The starting design is a 72-residue helical minibinder that lies against pirin from Turicibacter, using its first and third helices. Every structure and every binding effect described here is a computational prediction, not a measurement.

Target sequence: MIKKIEKKQLGTAYHTWLQSLFHFSHTNYHQPSNTFGVLRVINDDILHAGSGHDLHKHKDVEILTYILEGDLTHTPRQHEIKILHRGDLYYMSAGSGIDHGEFNWGDTSVRMIQIWIKPNEKGLTPNVQYASFNSDHAKNQWHLIASPTQTTPITIYQDAYVWLIELEAFKQTQFDIKKGRQAYLIQLEGSSMINDEEMASRDGMEIYEDRIEIKTHEQSQFILIEMALASDNHQIE

Starting binder: GEELARAAISVAREILKNPKVKGEKSEKIKERVRSILKQIEESSGLKDEEMRQKLRRIGSVLKILLIHLENN

Predicted complex (target, then binder):
Amino acid sequence: MIKKIEKKQLGTAYHTWLQSLFHFSHTNYHQPSNTFGVLRVINDDILHAGSGHDLHKHKDVEILTYILEGDLTHTPRQHEIKILHRGDLYYMSAGSGIDHGEFNWGDTSVRMIQIWIKPNEKGLTPNVQYASFNSDHAKNQWHLIASPTQTTPITIYQDAYVWLIELEAFKQTQFDIKKGRQAYLIQLEGSSMINDEEMASRDGMEIYEDRIEIKTHEQSQFILIEMALASDNHQIE
Amino acid sequence: GEELARAAISVAREILKNPKVKGEKSEKIKERVRSILKQIEESSGLKDEEMRQKLRRIGSVLKILLIHLENN
Repeated sequence: MIKKIEKKQLGTAYHTWLQSLFHFSHTNYHQPSNTFGVLRVINDDILHAGSGHDLHKHKDVEILTYILEGDLTHTPRQHEIKILHRGDLYYMSAGSGIDHGEFNWGDTSVRMIQIWIKPNEKGLTPNVQYASFNSDHAKNQWHLIASPTQTTPITIYQDAYVWLIELEAFKQTQFDIKKGRQAYLIQLEGSSMINDEEMASRDGMEIYEDRIEIKTHEQSQFILIEMALASDNHQIE
Repeated sequence: GEELARAAISVAREILKNPKVKGEKSEKIKERVRSILKQIEESSGLKDEEMRQKLRRIGSVLKILLIHLENN
């Protein structure tokens, strides 16, 4: 089963310093059915120049942030400060507790995707990881960037797999979501046809035990998060 | 208001270009950061709520950058 989620259906928050689209946000959705498998949050954020989130604490959550535009400074309290550029990712398993700040010290907006994943157990040892997605050597191919295996640039605790692809104009690819699995896809940039659904930038798609065929109208980028099928509900959660 | 925010962002960028800076240059940067943070604290009377909140967020992260410089 495949379900398109149009940008206009997403929750929104608009401030002078931050514009957010919420695919799954517990703070902006009142309905428990707005969760998706092990995903708690997916935010598509535009953080304006000279702005950011001050120091704050997380517990028992896995957070993956992917930079699409601009430069974000990640400021964990007890770890090295890192400046992240387009194509960079940071991962944080908060576990028993971690503090960090996220700030745009640049002159232009930062666009980023932030994903919150339910950890497979509470009180894990905190860790922070960094990686980069660079498609220059392998365009038009799916790249596995984060997984529970130790073979990917980012190792996560949850049974979830995070894929990225940059697909040129008028190209096609496929992805199979196997039995017992579900996935959430975002059209990050560009436009495409996915099966019989027209996709524009910032649209999402829920996929349950099915195959997708992607045909691009222009150069496009996608993120796909694949995870175990939610056993209690075979529909949207 | 806006001049102070610009000064804070400028010094933060300078720190981030060379976060391991030491010696007299480091002491001058730390002194400038402390002065800016003091001015941000004195700005609590600003009528512009958006500017006041912007300065608060800048100051919060700038304090962390100062801590990193002090620990070099």

The target's Trp105, on a loop, is surrounded by binder residues Ile9, Ala12, Arg13 and Leu16 from helix 1 and Ile58, Val61 and Leu65 from helix 3. Ile58 and Val61 also meet the target's Phe103, on a strand. Polar contacts border this hydrophobic patch: binder Arg13 and Arg56 form salt bridges with target Asp107 and Asp54, respectively, and binder Glu50 hydrogen-bonds to target Thr16. Each candidate is made from the current lead, initially this design, and compared with it.

With R57M, the predicted affinity of the binder for the target falls. Arg57, on helix 3, rests against the target's Trp17, whereas methionine lies against target Gly52, Asp54 and Phe103. Binder Arg13 also stops leaning on target Trp105. The new contacts apparently do not make up for losing a positive charge that suits both an aromatic ring and an acidic neighbour. Arg57 stays.

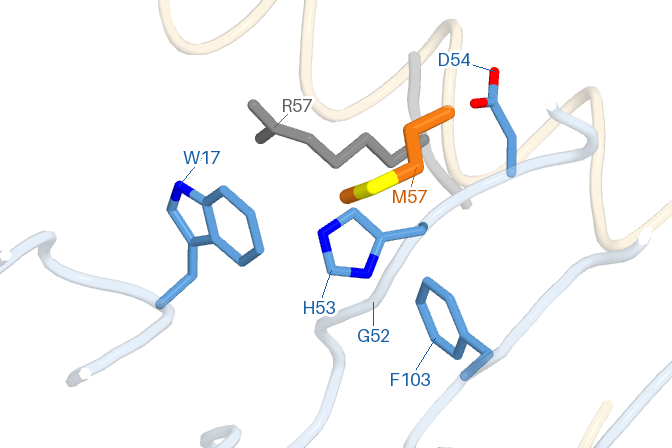
R57M near target Trp17, Gly52, Asp54 and Phe103, with the old side chain in gray, the new one in orange and target residues in blue. Dashes in these pictures mark polar contacts in a single prediction; the text counts only contacts that most of the models share.

The short version for A12V: binding is predicted to be far worse. Ala12, on helix 1, sets its single methyl group against the target's Trp105, and with valine the binder cannot be placed reliably on the target. There are no new contacts to inspect, but a branched side chain probably needs more room than the ring allows. The edit is dropped.

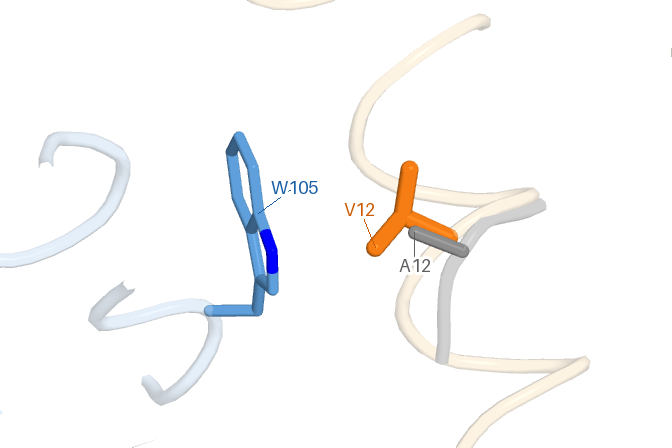
A12V beside target Trp105.

When it comes to I67E, modelled binding to the target gets better. Ile67, near the end of helix 3, has no consistent partner on the target, while glutamate forms a salt bridge with Arg77 on a target loop. The gain plausibly comes from giving an idle hydrophobic position a complementary charge. This candidate becomes the current lead.

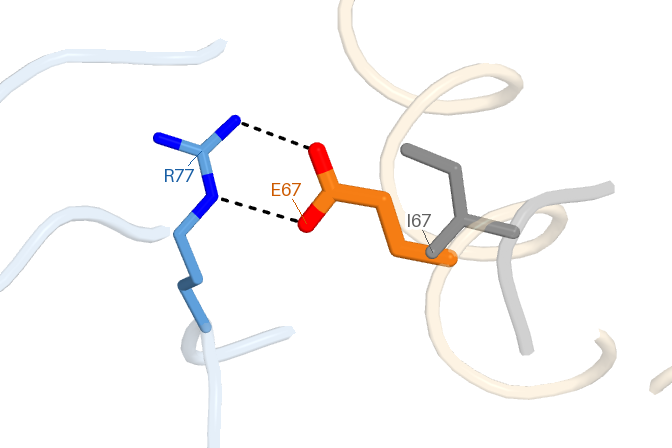
I67E beside target Arg77.

As for L16M, the binder ends up with much weaker predicted binding. In the current lead, Leu16 on helix 1 touches target Thr73 and Trp105. Methionine keeps Thr73 but leaves the tryptophan for target Ile81 and Ile83. Elsewhere, binder Leu65 gains contact with Ile81, and binder Arg13 loses its salt bridge to target Asp107. This suggests that the hold on the Trp105 loop matters more than extra contact with the isoleucines. Leu16 is retained.

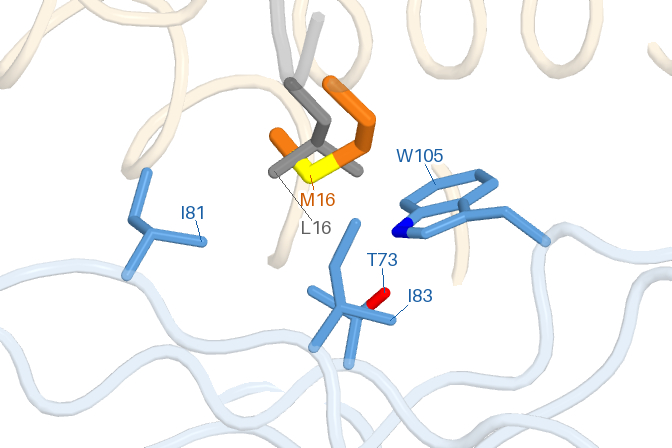
L16M among target Thr73, Ile81, Ile83 and Trp105.

According to the structural model, I58W sharply decreases binding to the target. Ile58, on helix 3, fits against target Phe103 and Trp105, and the tryptophan version yields no trustworthy arrangement of the complex. Crowding is the likely cause, since an indole is much bulkier than the side chain it replaces. The current lead stands.

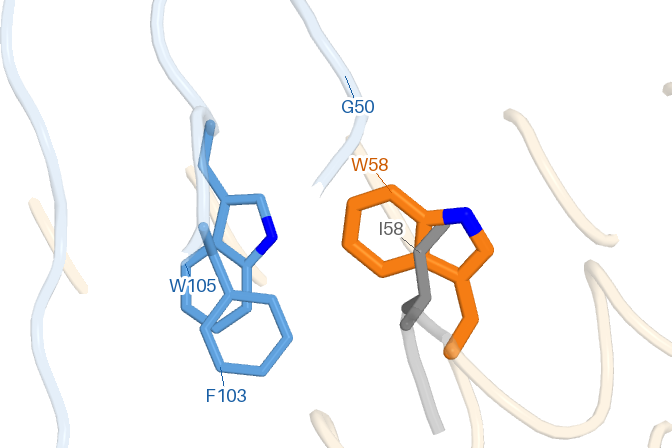
I58W with target Gly50, Phe103 and Trp105.

The binder with E67K is expected to bind the target far less avidly than the current lead. Lysine replaces the salt bridge to target Arg77 with two positive charges close together. Binder Arg13 also loses its salt bridge and its packing against target Trp105, and binder Arg57 parts from target Asp54. New contacts at binder Ser60 and Leu65 do not compensate. Taken together, isoleucine, glutamate and lysine point to charge as the deciding property here, and Glu67 stays.

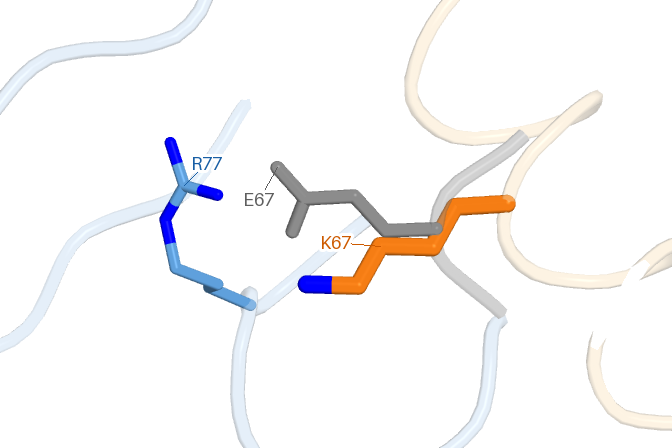
E67K beside target Arg77.

With K54R, the computed affinity rises. The binder's Lys54, on helix 3, only grazes target Gly50, while arginine hydrogen-bonds to that residue's backbone. Glycine has no side chain to engage, and arginine's longer reach and several donor groups probably make the backbone easier to catch. The current lead now carries I67E and K54R.

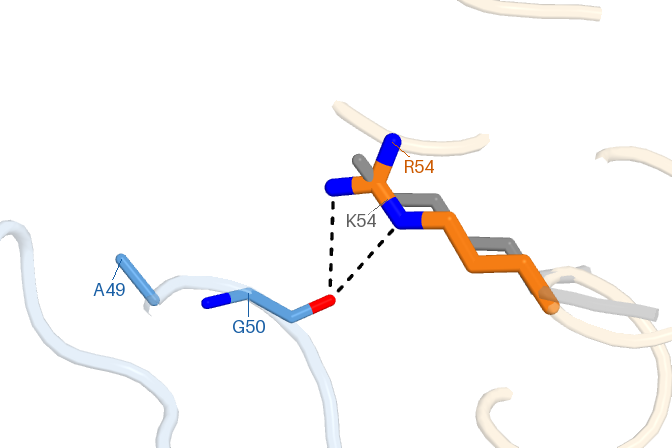
K54R near target Ala49 and Gly50.

For A8G, the short version of the prediction is worse binding. Position 8, on helix 1, makes only glancing contact with target Trp105 as either residue, so the contacts do not explain the result. Glycine's flexibility may destabilize the helix, and the edit is left out.

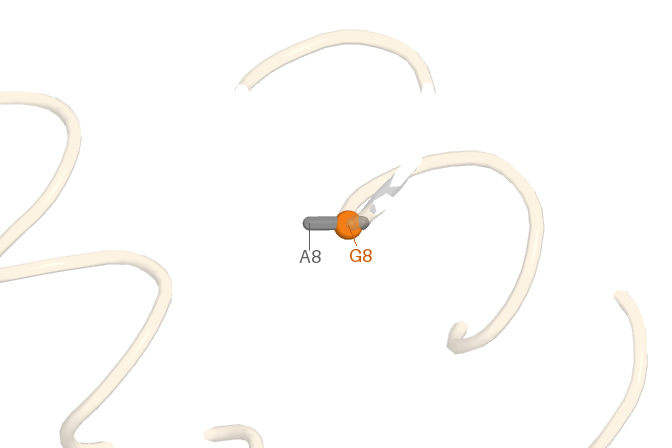
A8G on the binder, with no target residue close enough to be drawn.

Now, when it comes to H68N, predicted binding stays about where it was. Histidine and asparagine both lie against target Ile81 from the end of helix 3, which suggests that this contact does not need a ring. The current lead keeps His68.

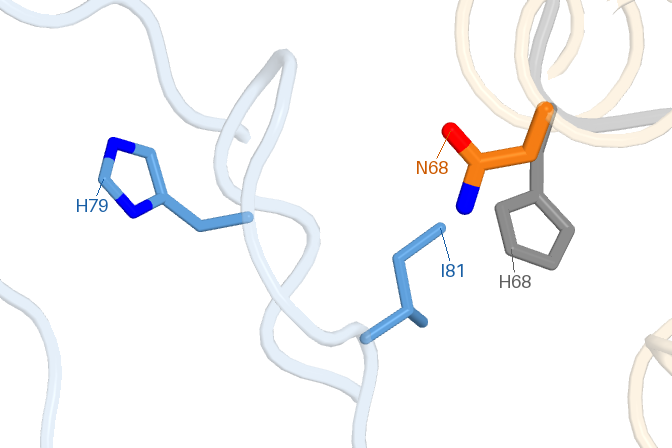
H68N near target His79 and Ile81.

As for V33A, the binder ends up binding better in the model. Position 33 is on helix 2, and neither residue there holds a contact with the target. The changes appear on helix 3, where Leu65 settles against target Thr75 and Trp105, and His68 gains a hydrogen bond to the backbone of target Pro76. A smaller side chain that favors helix formation may let the binder's helices sit differently, helping indirectly. V33A joins I67E and K54R in the current lead.

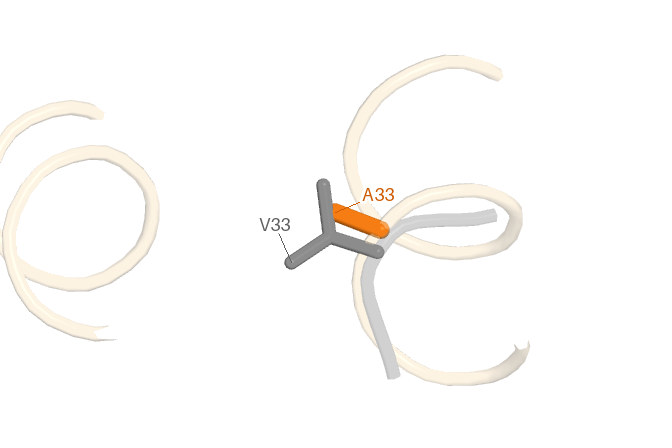
V33A on the binder, with no target residue near enough to be shown.

According to the structural model, R13K leaves binding essentially unaffected. Like arginine, lysine at this helix 1 position lies along target Trp105 and forms a salt bridge with target Asp107, though it lacks the hydrogen bond to the Trp105 backbone. A long side chain with a positive tip appears to be enough. The edit is not carried forward.

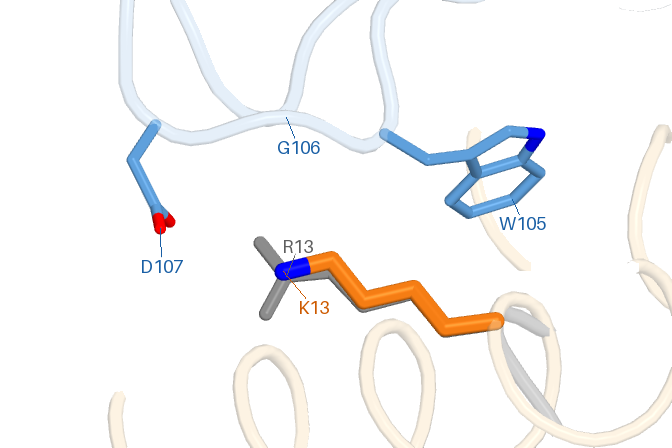
R13K with target Trp105, Gly106 and Asp107.

The binder with V61L is predicted to bind much less avidly than the current lead. Val61, in the middle of helix 3, touches target Asp54, Thr75, Phe103 and Trp105. Leucine keeps the aromatic partners but exchanges the others for target Leu55. Despite new hydrogen bonds elsewhere, binder Arg13 loses its salt bridge, Ser60 its bond to the Leu55 backbone, and Ile64 its contact with target Arg77. The larger, differently branched side chain seems to shift the fit of both helices, and Val61 stays.

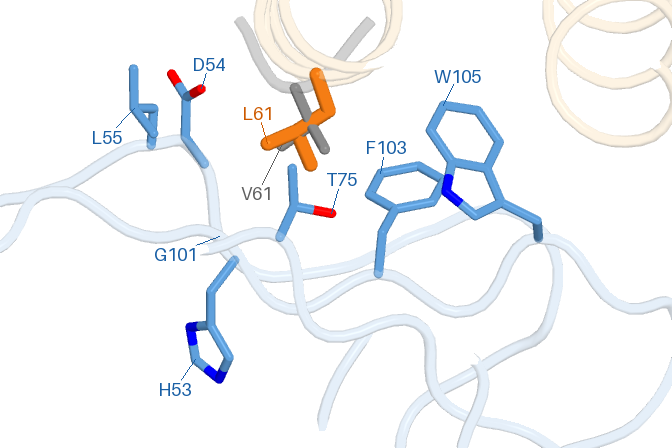
V61L among target Asp54, Leu55, Thr75, Phe103 and Trp105.

With R57V, the modelled affinity falls. In the current lead, binder Arg57 touches target Trp17 and Asp54 and hydrogen-bonds to the backbone of target Gly52. Valine meets Asp54 and Phe103 but reaches neither Trp17 nor Gly52. Binder Ser60 switches its hydrogen bond from target Leu55 to Asp54, which binder Val61 no longer touches. Valine is probably too short and nonpolar to stand in for arginine, and the candidate is set aside.

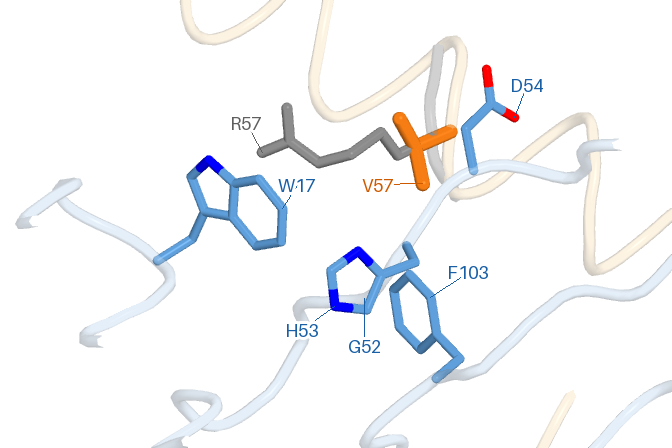
R57V near target Trp17, Gly52, Asp54 and Phe103.

The short version for A12V, this time on the updated lead: far worse predicted binding. Alanine still sits against target Trp105, and valine again leaves the complex without a dependable structure. The edits adopted in between apparently make no extra room here, so Ala12 remains.

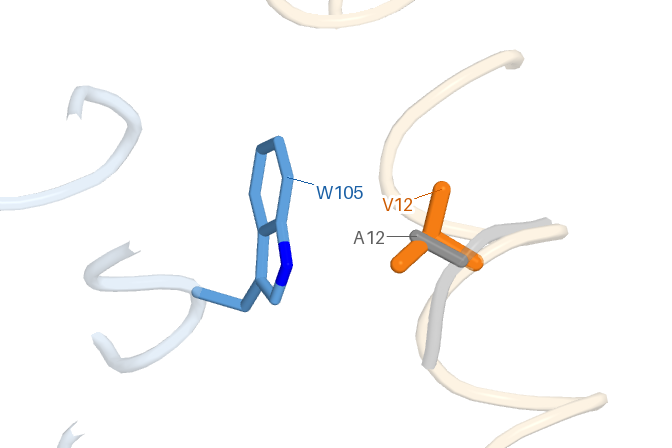
A12V next to target Trp105.

When it comes to R57Q, computed binding gets much worse. Glutamine preserves the hydrogen bond to target Gly52 and the contact with Asp54, but not the contact with Trp17, and binder Leu65 comes away from target Thr75. Methionine, valine and glutamine all give up both the positive charge and Trp17, so either or both may matter. The contacts do not clearly explain why glutamine costs so much. Arg57 is kept.

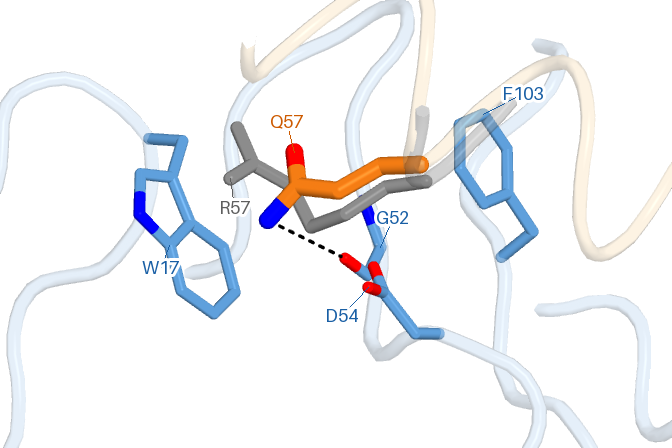
R57Q with target Trp17, Gly52, Asp54 and Phe103.

The best design overall carries V33A, K54R and I67E. It is predicted to bind far better than the starting design, and its interface is modelled with confidence.

Final binder: GEELARAAISVAREILKNPKVKGEKSEKIKERARSILKQIEESSGLKDEEMRQRLRRIGSVLKILLEHLENN

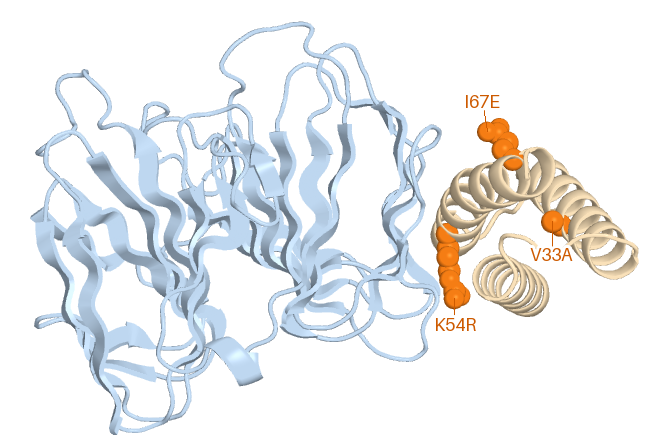
The whole final complex, with the target in pale blue, the binder in pale orange and the side chains changed by V33A, K54R and I67E as orange spheres.

The predictions favor a closely fitted aliphatic surface around the target's Trp105 and Phe103, with a small alanine at binder position 12, leucine at 16, isoleucine at 58 and valine at 61, flanked by Ile9, Ile64 and Leu65. Around that center they favor matched polar side chains: arginine or lysine at 13 for target Asp107, arginine at 54 for the target's Gly50 backbone, arginine at 57 for target Trp17, Gly52 and Asp54, and glutamate at 67 for target Arg77. Binder position 68 accepts histidine or asparagine, and away from the interface alanine is preferred to valine at 33. The changes to avoid are longer or bulkier side chains in the hydrophobic center, glycine at 8, a neutral replacement for Arg57, and a positive charge facing the target's Arg77.